# Designing a nanobody against a RelE/StbE family toxin

The target was an addiction module RelE/StbE family toxin from Alphaproteobacteria: MRIRATSSAERDLVGIRRYISVDNPRAAQRVVGRIRSSAMRLVDQPEIGRPGERDGTREWVVSGLPYIIVYRVDWTRAEIVLLNVFHGAQDR

The starting nanobody, numbered sequentially along its chain, was: QVQLVESGGGLVQPGGSLRLSCAASGITIRFARAGWYRQAPGKQRELVARSRVYGEDIYADSVKGRFTISRDNDKSTVYLQMNSLKPEDTAVYYCNIDYYNFRRGRPYESWGQGTQVTVSS

Folding the sequences together gives this model.
């Protein structure tokens, strides 16, 4: 299986990076890197995330951070499709 | 949505202390940036203290060692402890909270209405 990020997921990551960079550019790079690294767990365990709010989606909590990856598994293309990244402490 | 209510201002003699409180509703402050700003008559609003999510707290040079910013995440409240107050600290003090709104895909900023601090004999 391979990972693909939608444009929406990439925009979320850019937004997170820019927000954190105001105070700490090194932390911004580290946080985005940890989110991407955590998503690699989905390659080996595609269904480890909990069922998401939308049909056909799943949610994976990034360990040690307040971020949640929304994704779907495309079994036909053997892809993990990252749909969004959001802050778990905010209303969706 | 997000509402900020400052309290704890008042009239105090030079050398005295006050603790300002900023109660936030509509958001958890645990992962938000928070700050205190002040504006004296005829002057621009200036940063007093900033509590960062990623990094150390920041203080204006004029208040270092005298003021301490803190927060209580369980009460969604930000504090400014002001010690050794001087007449030049007289201003309206504003609470500010800054966070990334994922539903809207952009940063948001909220301000309180302000609380007056007057330092005078």
């Amino acid at each position: 299986m391979r990972i693909r990020a939608t444009s929406s997921a990439e925009r979320d990551l850019v937004g997170i990076r820019r927000y954190i960079s105001v105070d700490n550019p090194r932390a911004a790079q580290r946080v985005v890197g940890r989110i991407r690294s955590s998503a690699m767990r989905l390659v080996d365990q595609p269904e480890i995330g909990r069922p998401g709010e939308r049909d056909g989606t799943r949610e994976w909590v990034v360990s040690g951070l307040p971020y949640i990856i929304v994704y779907r598994v495309d079994w036909t293309r053997a892809e993990i499709v990252l749909l969004n990244v959001f802050h778990g402490a905010q209303d969706r | 949505q997000v509402q900020l209510v400052e309290s704890g201002g008042g009239l105090v003699q030079p050398g005295g202390s006050l603790r300002l409180s900023c109660a936030a509703s509509g958001i958890t402050i645990r992962f938000a940036r928070a700050g205190w700003y002040r504006q004296a008559p005829g002057k621009q609003r200036e940063l007093v203290a900033r509590s960062r999510v990623y990094g150390e707290d920041i203080y204006a040079d004029s208040v270092k060692g005298r003021f301490t910013i803190s927060r209580d995440n369980d009460k969604s409240t930000v504090y400014l402890q002001m010690n050794s107050l001087k007449p030049e600290d007289t201003a309206v003090y504003y609470c500010n909270i800054d966070y990334y709104n994922f539903r809207r895909g952009r940063p948001y900023e909220s301000w309180g209405q302000g609380t007056q601090v007057t330092v005078s004999s």

All structures and changes in binding described here were computed, and none was measured.

## Trial 1

Swapping arginine 30 to aspartate and phenylalanine 31 to leucine in CDR1 gave predicted binding far superior to the start. The starting nanobody had no reliable placement, but now its Asp30 hydrogen-bonded to target His87, and its Leu31 nestled against target Pro66, Tyr67 and His87. A compact hydrophobe beside a hydrogen-bond acceptor may have suited this ring-rich patch, though neither swap was tested alone. This became the working design.

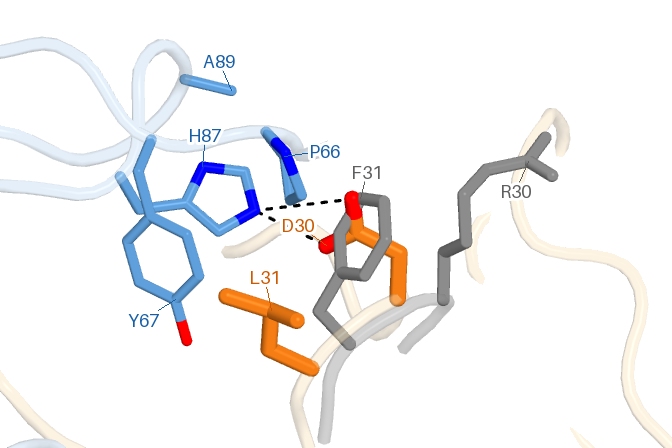
Phenylalanine 31 to leucine and arginine 30 to aspartate, with old side chains gray, new ones orange, and target Pro66, Tyr67, His87 and Ala89 blue. Dashes in these pictures mark polar contacts in a single prediction; a bond that most other predictions lack is treated as absent in the text.

## Trial 2

With leucine 31 to isoleucine and arginine 103 to tyrosine, the modelled complex appeared far less stable. Binder Leu31 had filled the target's Pro66 patch, and Arg103 in CDR3 had leaned on target Arg92. The variant could not be placed convincingly, so it was unclear whether isoleucine's different branching or the new ring was responsible.

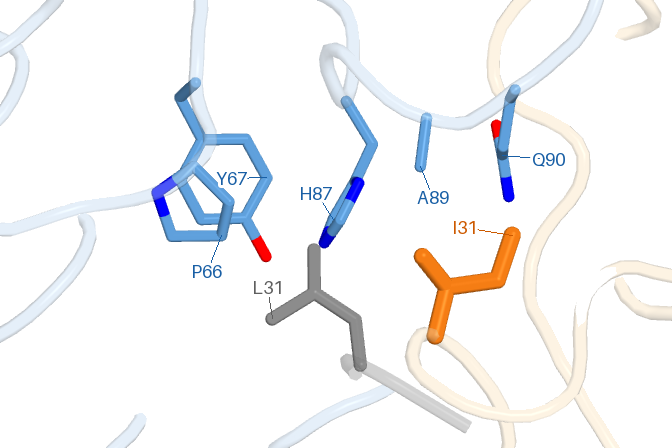
Leucine 31 to isoleucine, with target Pro66, Tyr67 and His87.

## Trial 3

After threonine 28 to serine, aspartate 30 to arginine, leucine 31 to phenylalanine and tyrosine 108 to glutamate, predicted affinity came out much lower. Binder positions 28 and 30 both lost hydrogen bonds to target His87, and Phe31 missed target Tyr67. Binder Arg52 also lost its salt bridge to target Asp23, while position 108 made no lasting contact either way. Restoring the starting pair at 30 and 31 probably contributed.

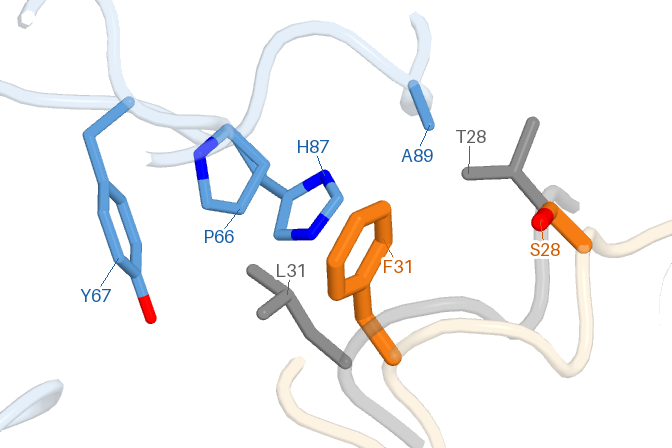
Leucine 31 to phenylalanine and threonine 28 to serine, with target Pro66, Tyr67, His87 and Ala89.

## Trial 4

The variant with threonine 28 to arginine, alanine 32 to lysine, arginine 33 to asparagine and tyrosine 99 to phenylalanine was dropped, with far worse predicted binding. No dependable pose emerged. Binder Arg33 had contacted target Tyr19 and Val22 and formed a salt bridge with Asp23, which a short, neutral asparagine cannot do. That was one plausible cost, alongside replacing binder Thr28, a hydrogen-bond partner of target His87.

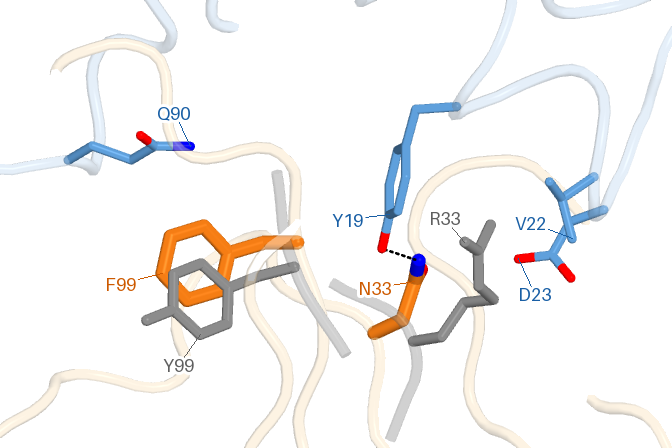
Arginine 33 to asparagine and tyrosine 99 to phenylalanine, with target Tyr19, Val22, Asp23 and Gln90.

## Trial 5

Leucine 31 to phenylalanine with tyrosine 100 to threonine made the binder far inferior in predicted binding. Its position on the target became uncertain. In CDR3, Tyr100 had lain against Gly15 and Tyr19 of a target helix. Glycine leaves room for a broad ring that threonine probably could not replace, although the swap at 31 may also have hurt.

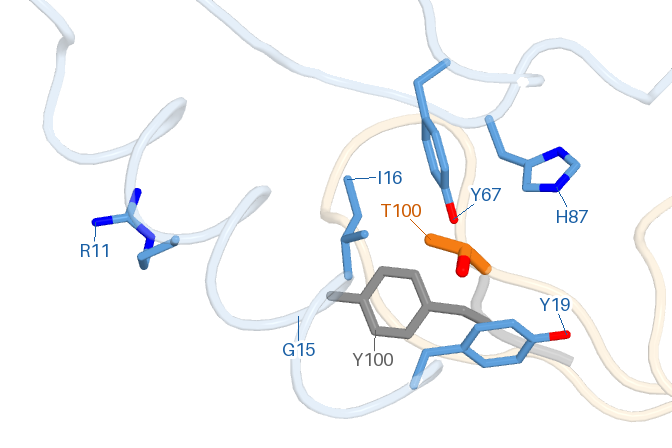
Tyrosine 100 to threonine, with target Gly15, Ile16 and Tyr19.

## Trial 6

Carrying threonine 28 to isoleucine and asparagine 101 to aspartate, the complex was predicted to be far less stable. It had no trustworthy pose. Isoleucine lacks the hydroxyl that binder Thr28 could offer target His87. Binder Asn101 had only brushed target Gln90, but a new charge there might have been unwelcome.

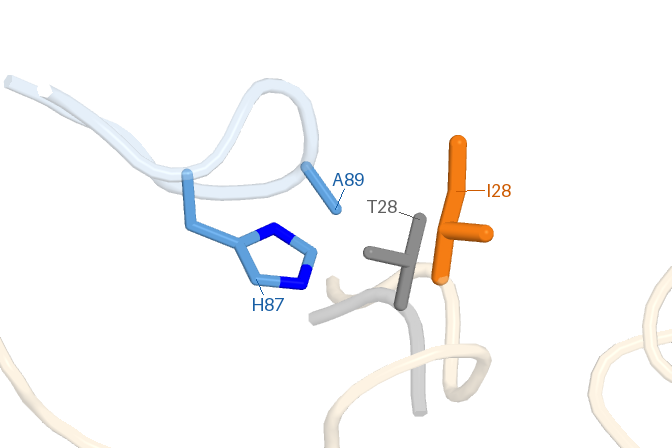
Threonine 28 to isoleucine, with target His87 and Ala89.

## Trial 7

Following arginine 52 to tyrosine, tyrosine 100 to asparagine, phenylalanine 102 to asparagine and arginine 103 to tyrosine, computed affinity fell sharply. Binder Phe102 had sat among target Ile16, Tyr67, Val85, Phe86, His87 and Gln90, whereas Asn102 held on to nothing. The nanobody shifted and CDR1 lost its contacts with target His87. New salt bridges from binder Arg50 and Arg106, to target Asp23 and Glu53 respectively, did not compensate. Vacating a largely hydrophobic pocket was a likely cost.

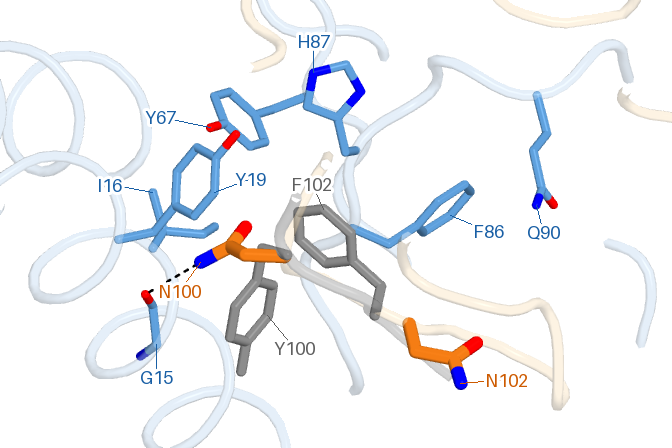
Phenylalanine 102 and tyrosine 100 each to asparagine, with target Ile16, Tyr19, Tyr67 and Phe86.

## Trial 8

The combination of aspartate 30 to serine, leucine 31 to methionine, alanine 32 to valine and tyrosine 54 to leucine was discarded, as it was predicted to bind far worse. In CDR2, Tyr54 had covered target Ile20, Ala27 and Val31, of which leucine reached only Ala27. The pose moved, taking binder Met31 away from target Tyr67 and His87 and breaking the salt bridge from binder Arg52 to target Asp23.

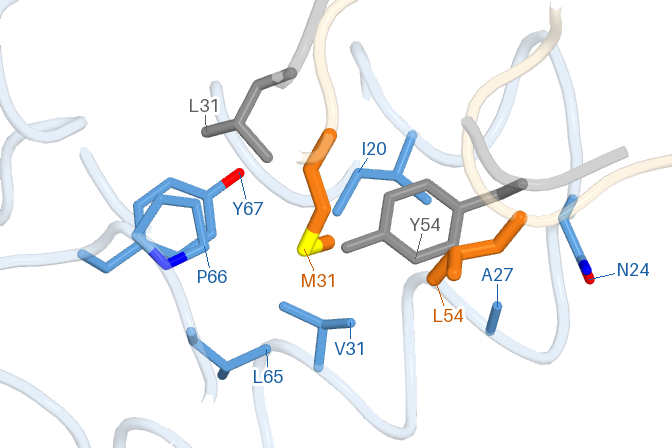
Leucine 31 to methionine and tyrosine 54 to leucine, with target Ile20, Ala27, Val31 and Pro66.

## Trial 9

Aspartate 30 to glutamine, tyrosine 54 to glutamate, aspartate 98 to threonine and asparagine 101 to serine left predicted binding far inferior to the working design. No clear binding mode was found. One suspect was binder Glu54, which would bring a charge to the nonpolar target surface that tyrosine had covered.

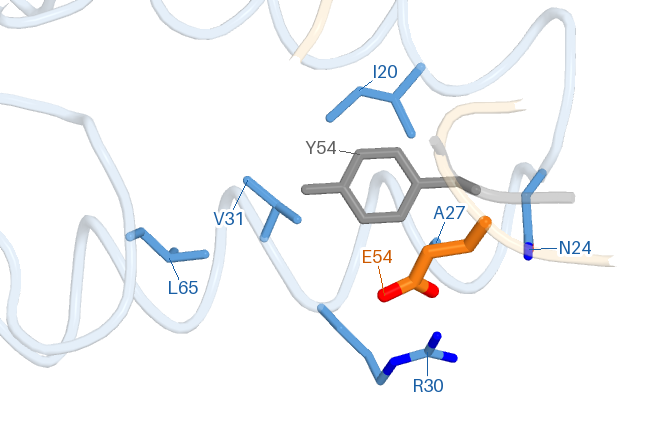
Tyrosine 54 to glutamate, overlaid on the earlier design's pose, with target Ile20, Asn24, Ala27 and Val31.

## Trial 10

With threonine 28 to serine, glycine 55 to arginine, aspartate 98 to asparagine and arginine 104 to alanine, the modelled complex appeared more stable. Where Gly55 had made no lasting contact, binder Arg55 lay against target Asp23 and hydrogen-bonded to its backbone. Binder Asn98 and Arg33 each gained a hydrogen bond to target Tyr19. Binder Ser28 gave up the bond to target His87, and position 104 stayed out of contact.

The added contacts around the target helix plausibly outweighed that loss, but no single swap could be credited. All four entered the new working design.

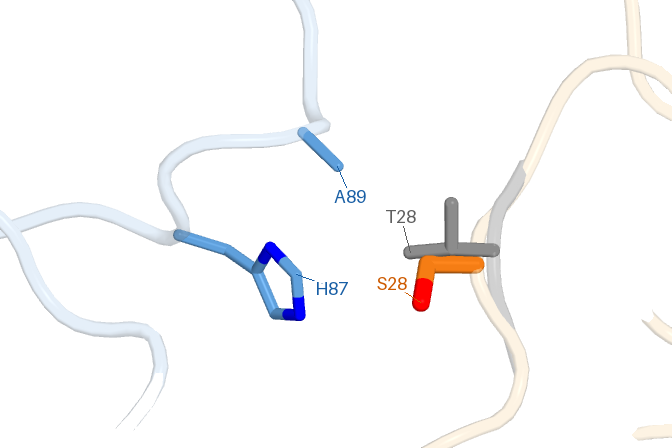
Threonine 28 to serine, with target His87 and Ala89.

## Trial 11

After tyrosine 54 to leucine and proline 107 to threonine, predicted affinity turned out far lower. Binder Leu54 kept the backbone hydrogen bond to target Asn24 but no longer reached Ile20 or Val31, echoing trial 8. Binder Thr107 still touched target Tyr19, as proline had. This pointed to the missing ring, although CDR1 contacts with target His87 and Tyr19 also changed.

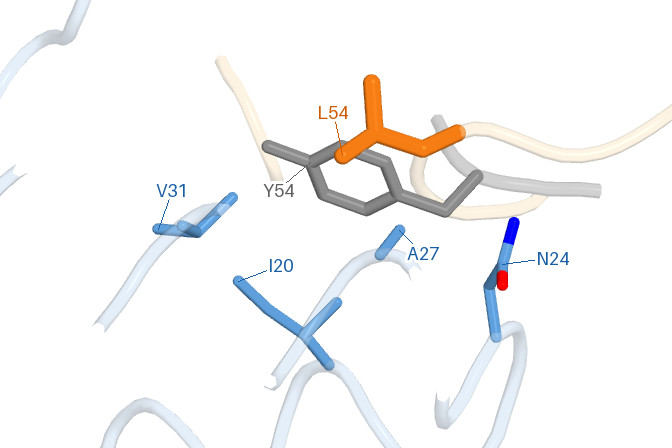
Tyrosine 54 to leucine, with target Ile20, Asn24, Ala27 and Val31.

## Trial 12

The variant with leucine 31 to phenylalanine, arginine 55 to lysine, tyrosine 99 to asparagine and arginine 103 to asparagine was set aside, its computed binding far worse. The swaps replaced binder side chains that had touched target Pro66, Asp23 and Arg92, among others. Without a credible pose, the contacts could not show which mattered.

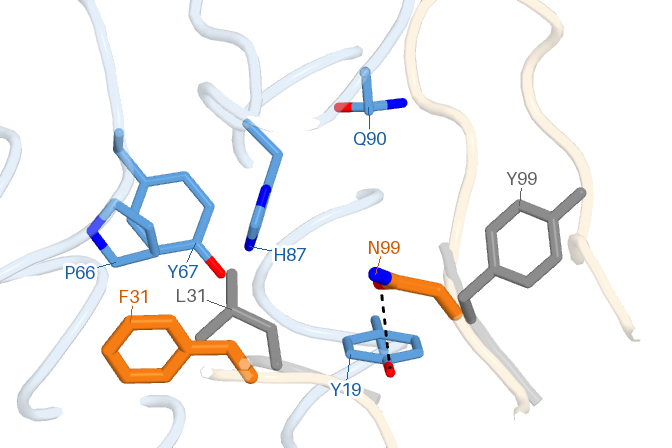
Leucine 31 to phenylalanine and tyrosine 99 to asparagine, with target Tyr19, Pro66, His87 and Gln90.

## Trial 13

Alanine 32 to valine and glutamate 56 to serine put predicted binding about on par with the working design. Binder Val32 now touched target His87, but Leu31 lost that contact and Asp30 bonded to it through the backbone instead. Binder position 56 remained uninvolved. Gains and losses seemed to cancel, and neither swap was kept.

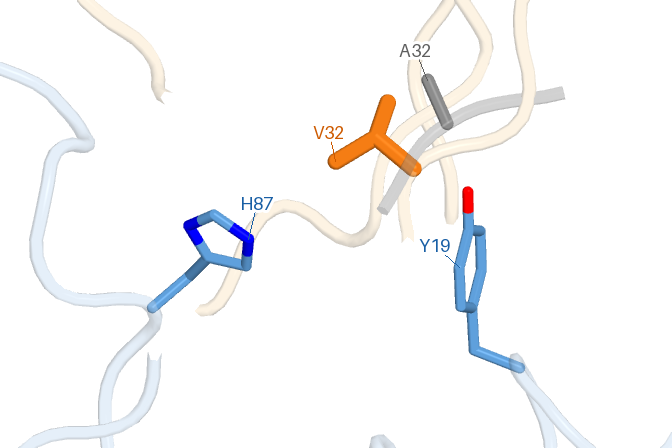
Alanine 32 to valine, with target Tyr19 and His87.

## Trial 14

Carrying arginine 33 to methionine, tyrosine 54 to lysine, tyrosine 100 to leucine and proline 107 to glycine, the computed complex looked far less stable. Its arrangement was unresolved. Binder Arg33, Tyr100 and Pro107 had all rested on target Tyr19, so much of that ring's cover probably went at once. Methionine also lacks the charge to pair with target Asp23.

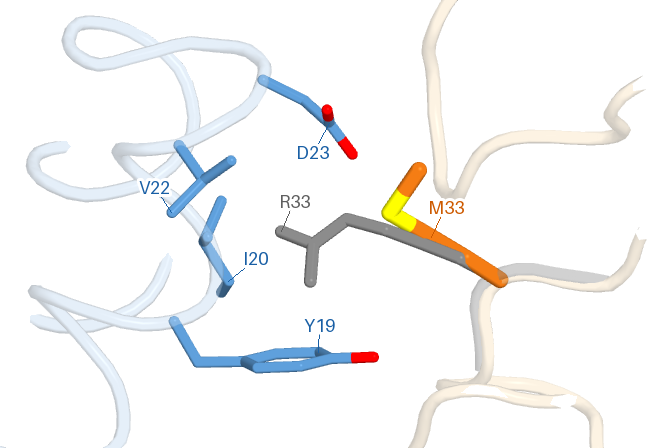
Arginine 33 to methionine, overlaid on the earlier design's pose, with target Tyr19, Val22 and Asp23.

## Trial 15

Following arginine 33 to glycine and arginine 52 to aspartate, expected affinity was much lower. Both binder arginines had formed salt bridges with target Asp23, and the variant could not be placed reliably. Removing both positive charges and adding a negative one likely turned attraction into repulsion.

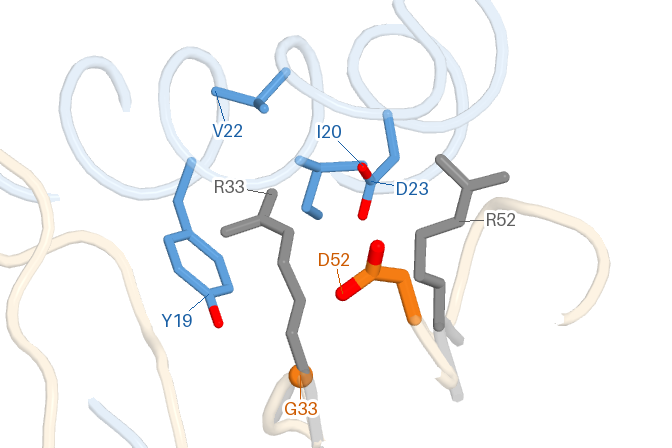
Arginine 33 to glycine and arginine 52 to aspartate, overlaid on the earlier design's pose, with target Tyr19 and Asp23.

## Trial 16

The pairing of asparagine 98 to tyrosine and tyrosine 100 to phenylalanine was dropped for far worse predicted binding. No convincing pose remained. Binder Asn98 had hydrogen-bonded to target Tyr19, where a bulky ring may not have fitted. Binder Tyr100 had bonded to target Gln90 through its backbone, so its contacts showed no obvious need for the hydroxyl.

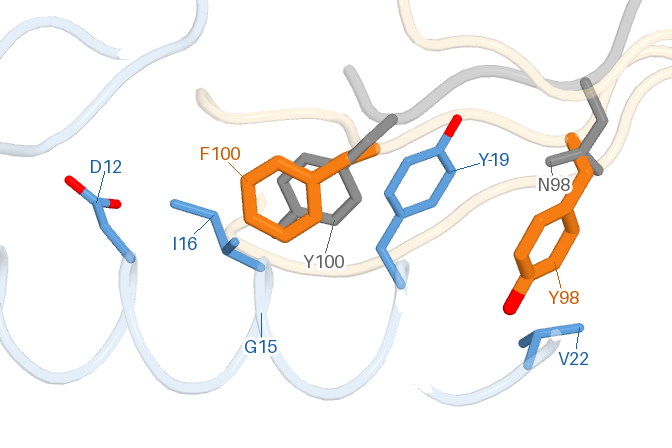
Tyrosine 100 to phenylalanine and asparagine 98 to tyrosine, with target Gly15, Ile16 and Tyr19.

## Trial 17

Arginine 52 to tyrosine, tyrosine 54 to leucine, phenylalanine 102 to isoleucine and arginine 103 to tyrosine gave far inferior predicted binding. The nanobody had no well-defined placement. It had lost a charged partner for target Asp23 and the rings at 54 and 102, whose broad contacts smaller aliphatic side chains perhaps could not reproduce.

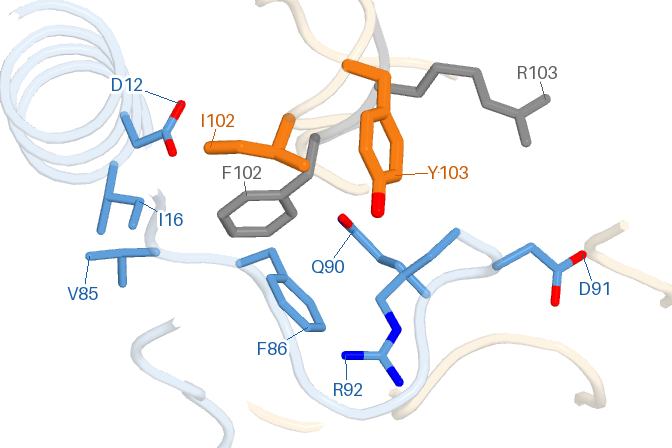
Phenylalanine 102 to isoleucine and arginine 103 to tyrosine, with target Ile16, Val85, Phe86 and Arg92.

## Trial 18

With isoleucine 27 to asparagine and leucine 31 to methionine, the modelled complex appeared far less stable. Binder Asn27 preserved the contact with target Gln90, while Met31 kept target His87 and gained a backbone bond to Tyr19 but left Pro66 and Tyr67. Binder Arg52 lost its salt bridge, and Asn98 a hydrogen bond. Flexible methionine may have seated CDR1 less well than leucine.

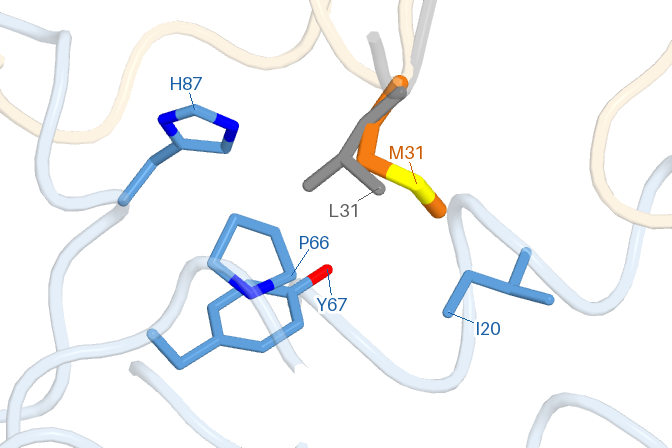
Leucine 31 to methionine, with target Ile20, Pro66, Tyr67 and His87.

## What this target wants

The best design came from trial 10 and retained both swaps from trial 1: QVQLVESGGGLVQPGGSLRLSCAASGISIDLARAGWYRQAPGKQRELVARSRVYREDIYADSVKGRFTISRDNDKSTVYLQMNSLKPEDTAVYYCNINYYNFRAGRPYESWGQGTQVTVSS

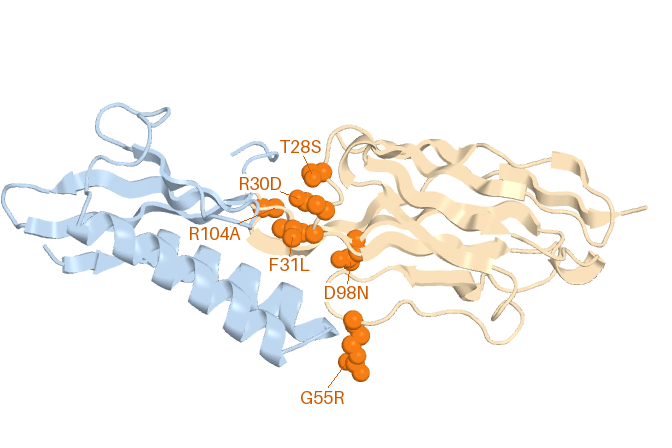
The final complex, with the target pale blue, the binder pale orange and side chains that differ from the start as orange spheres.

Every trial combined swaps, so preferences at single positions are inferences. Around target Asp23, the predictions favored arginines at binder positions 33 and 52 for salt bridges, and at 55 for a bond to the target backbone. Around target Tyr19, they favored a small polar residue, Asn98, with binder Tyr100 and Pro107 providing cover.

The nonpolar surfaces favored aromatic rings: binder Tyr54 across target Ile20, Ala27 and Val31, and binder Phe102 between helix and strands. By target Pro66, Tyr67 and His87, the favored binder pair was Asp30 for hydrogen bonding and Leu31 for fit.

The predictions disfavored variants that removed the positive charges near target Asp23, traded those rings for aliphatic or polar side chains, or replaced binder Leu31, even with phenylalanine, isoleucine or methionine.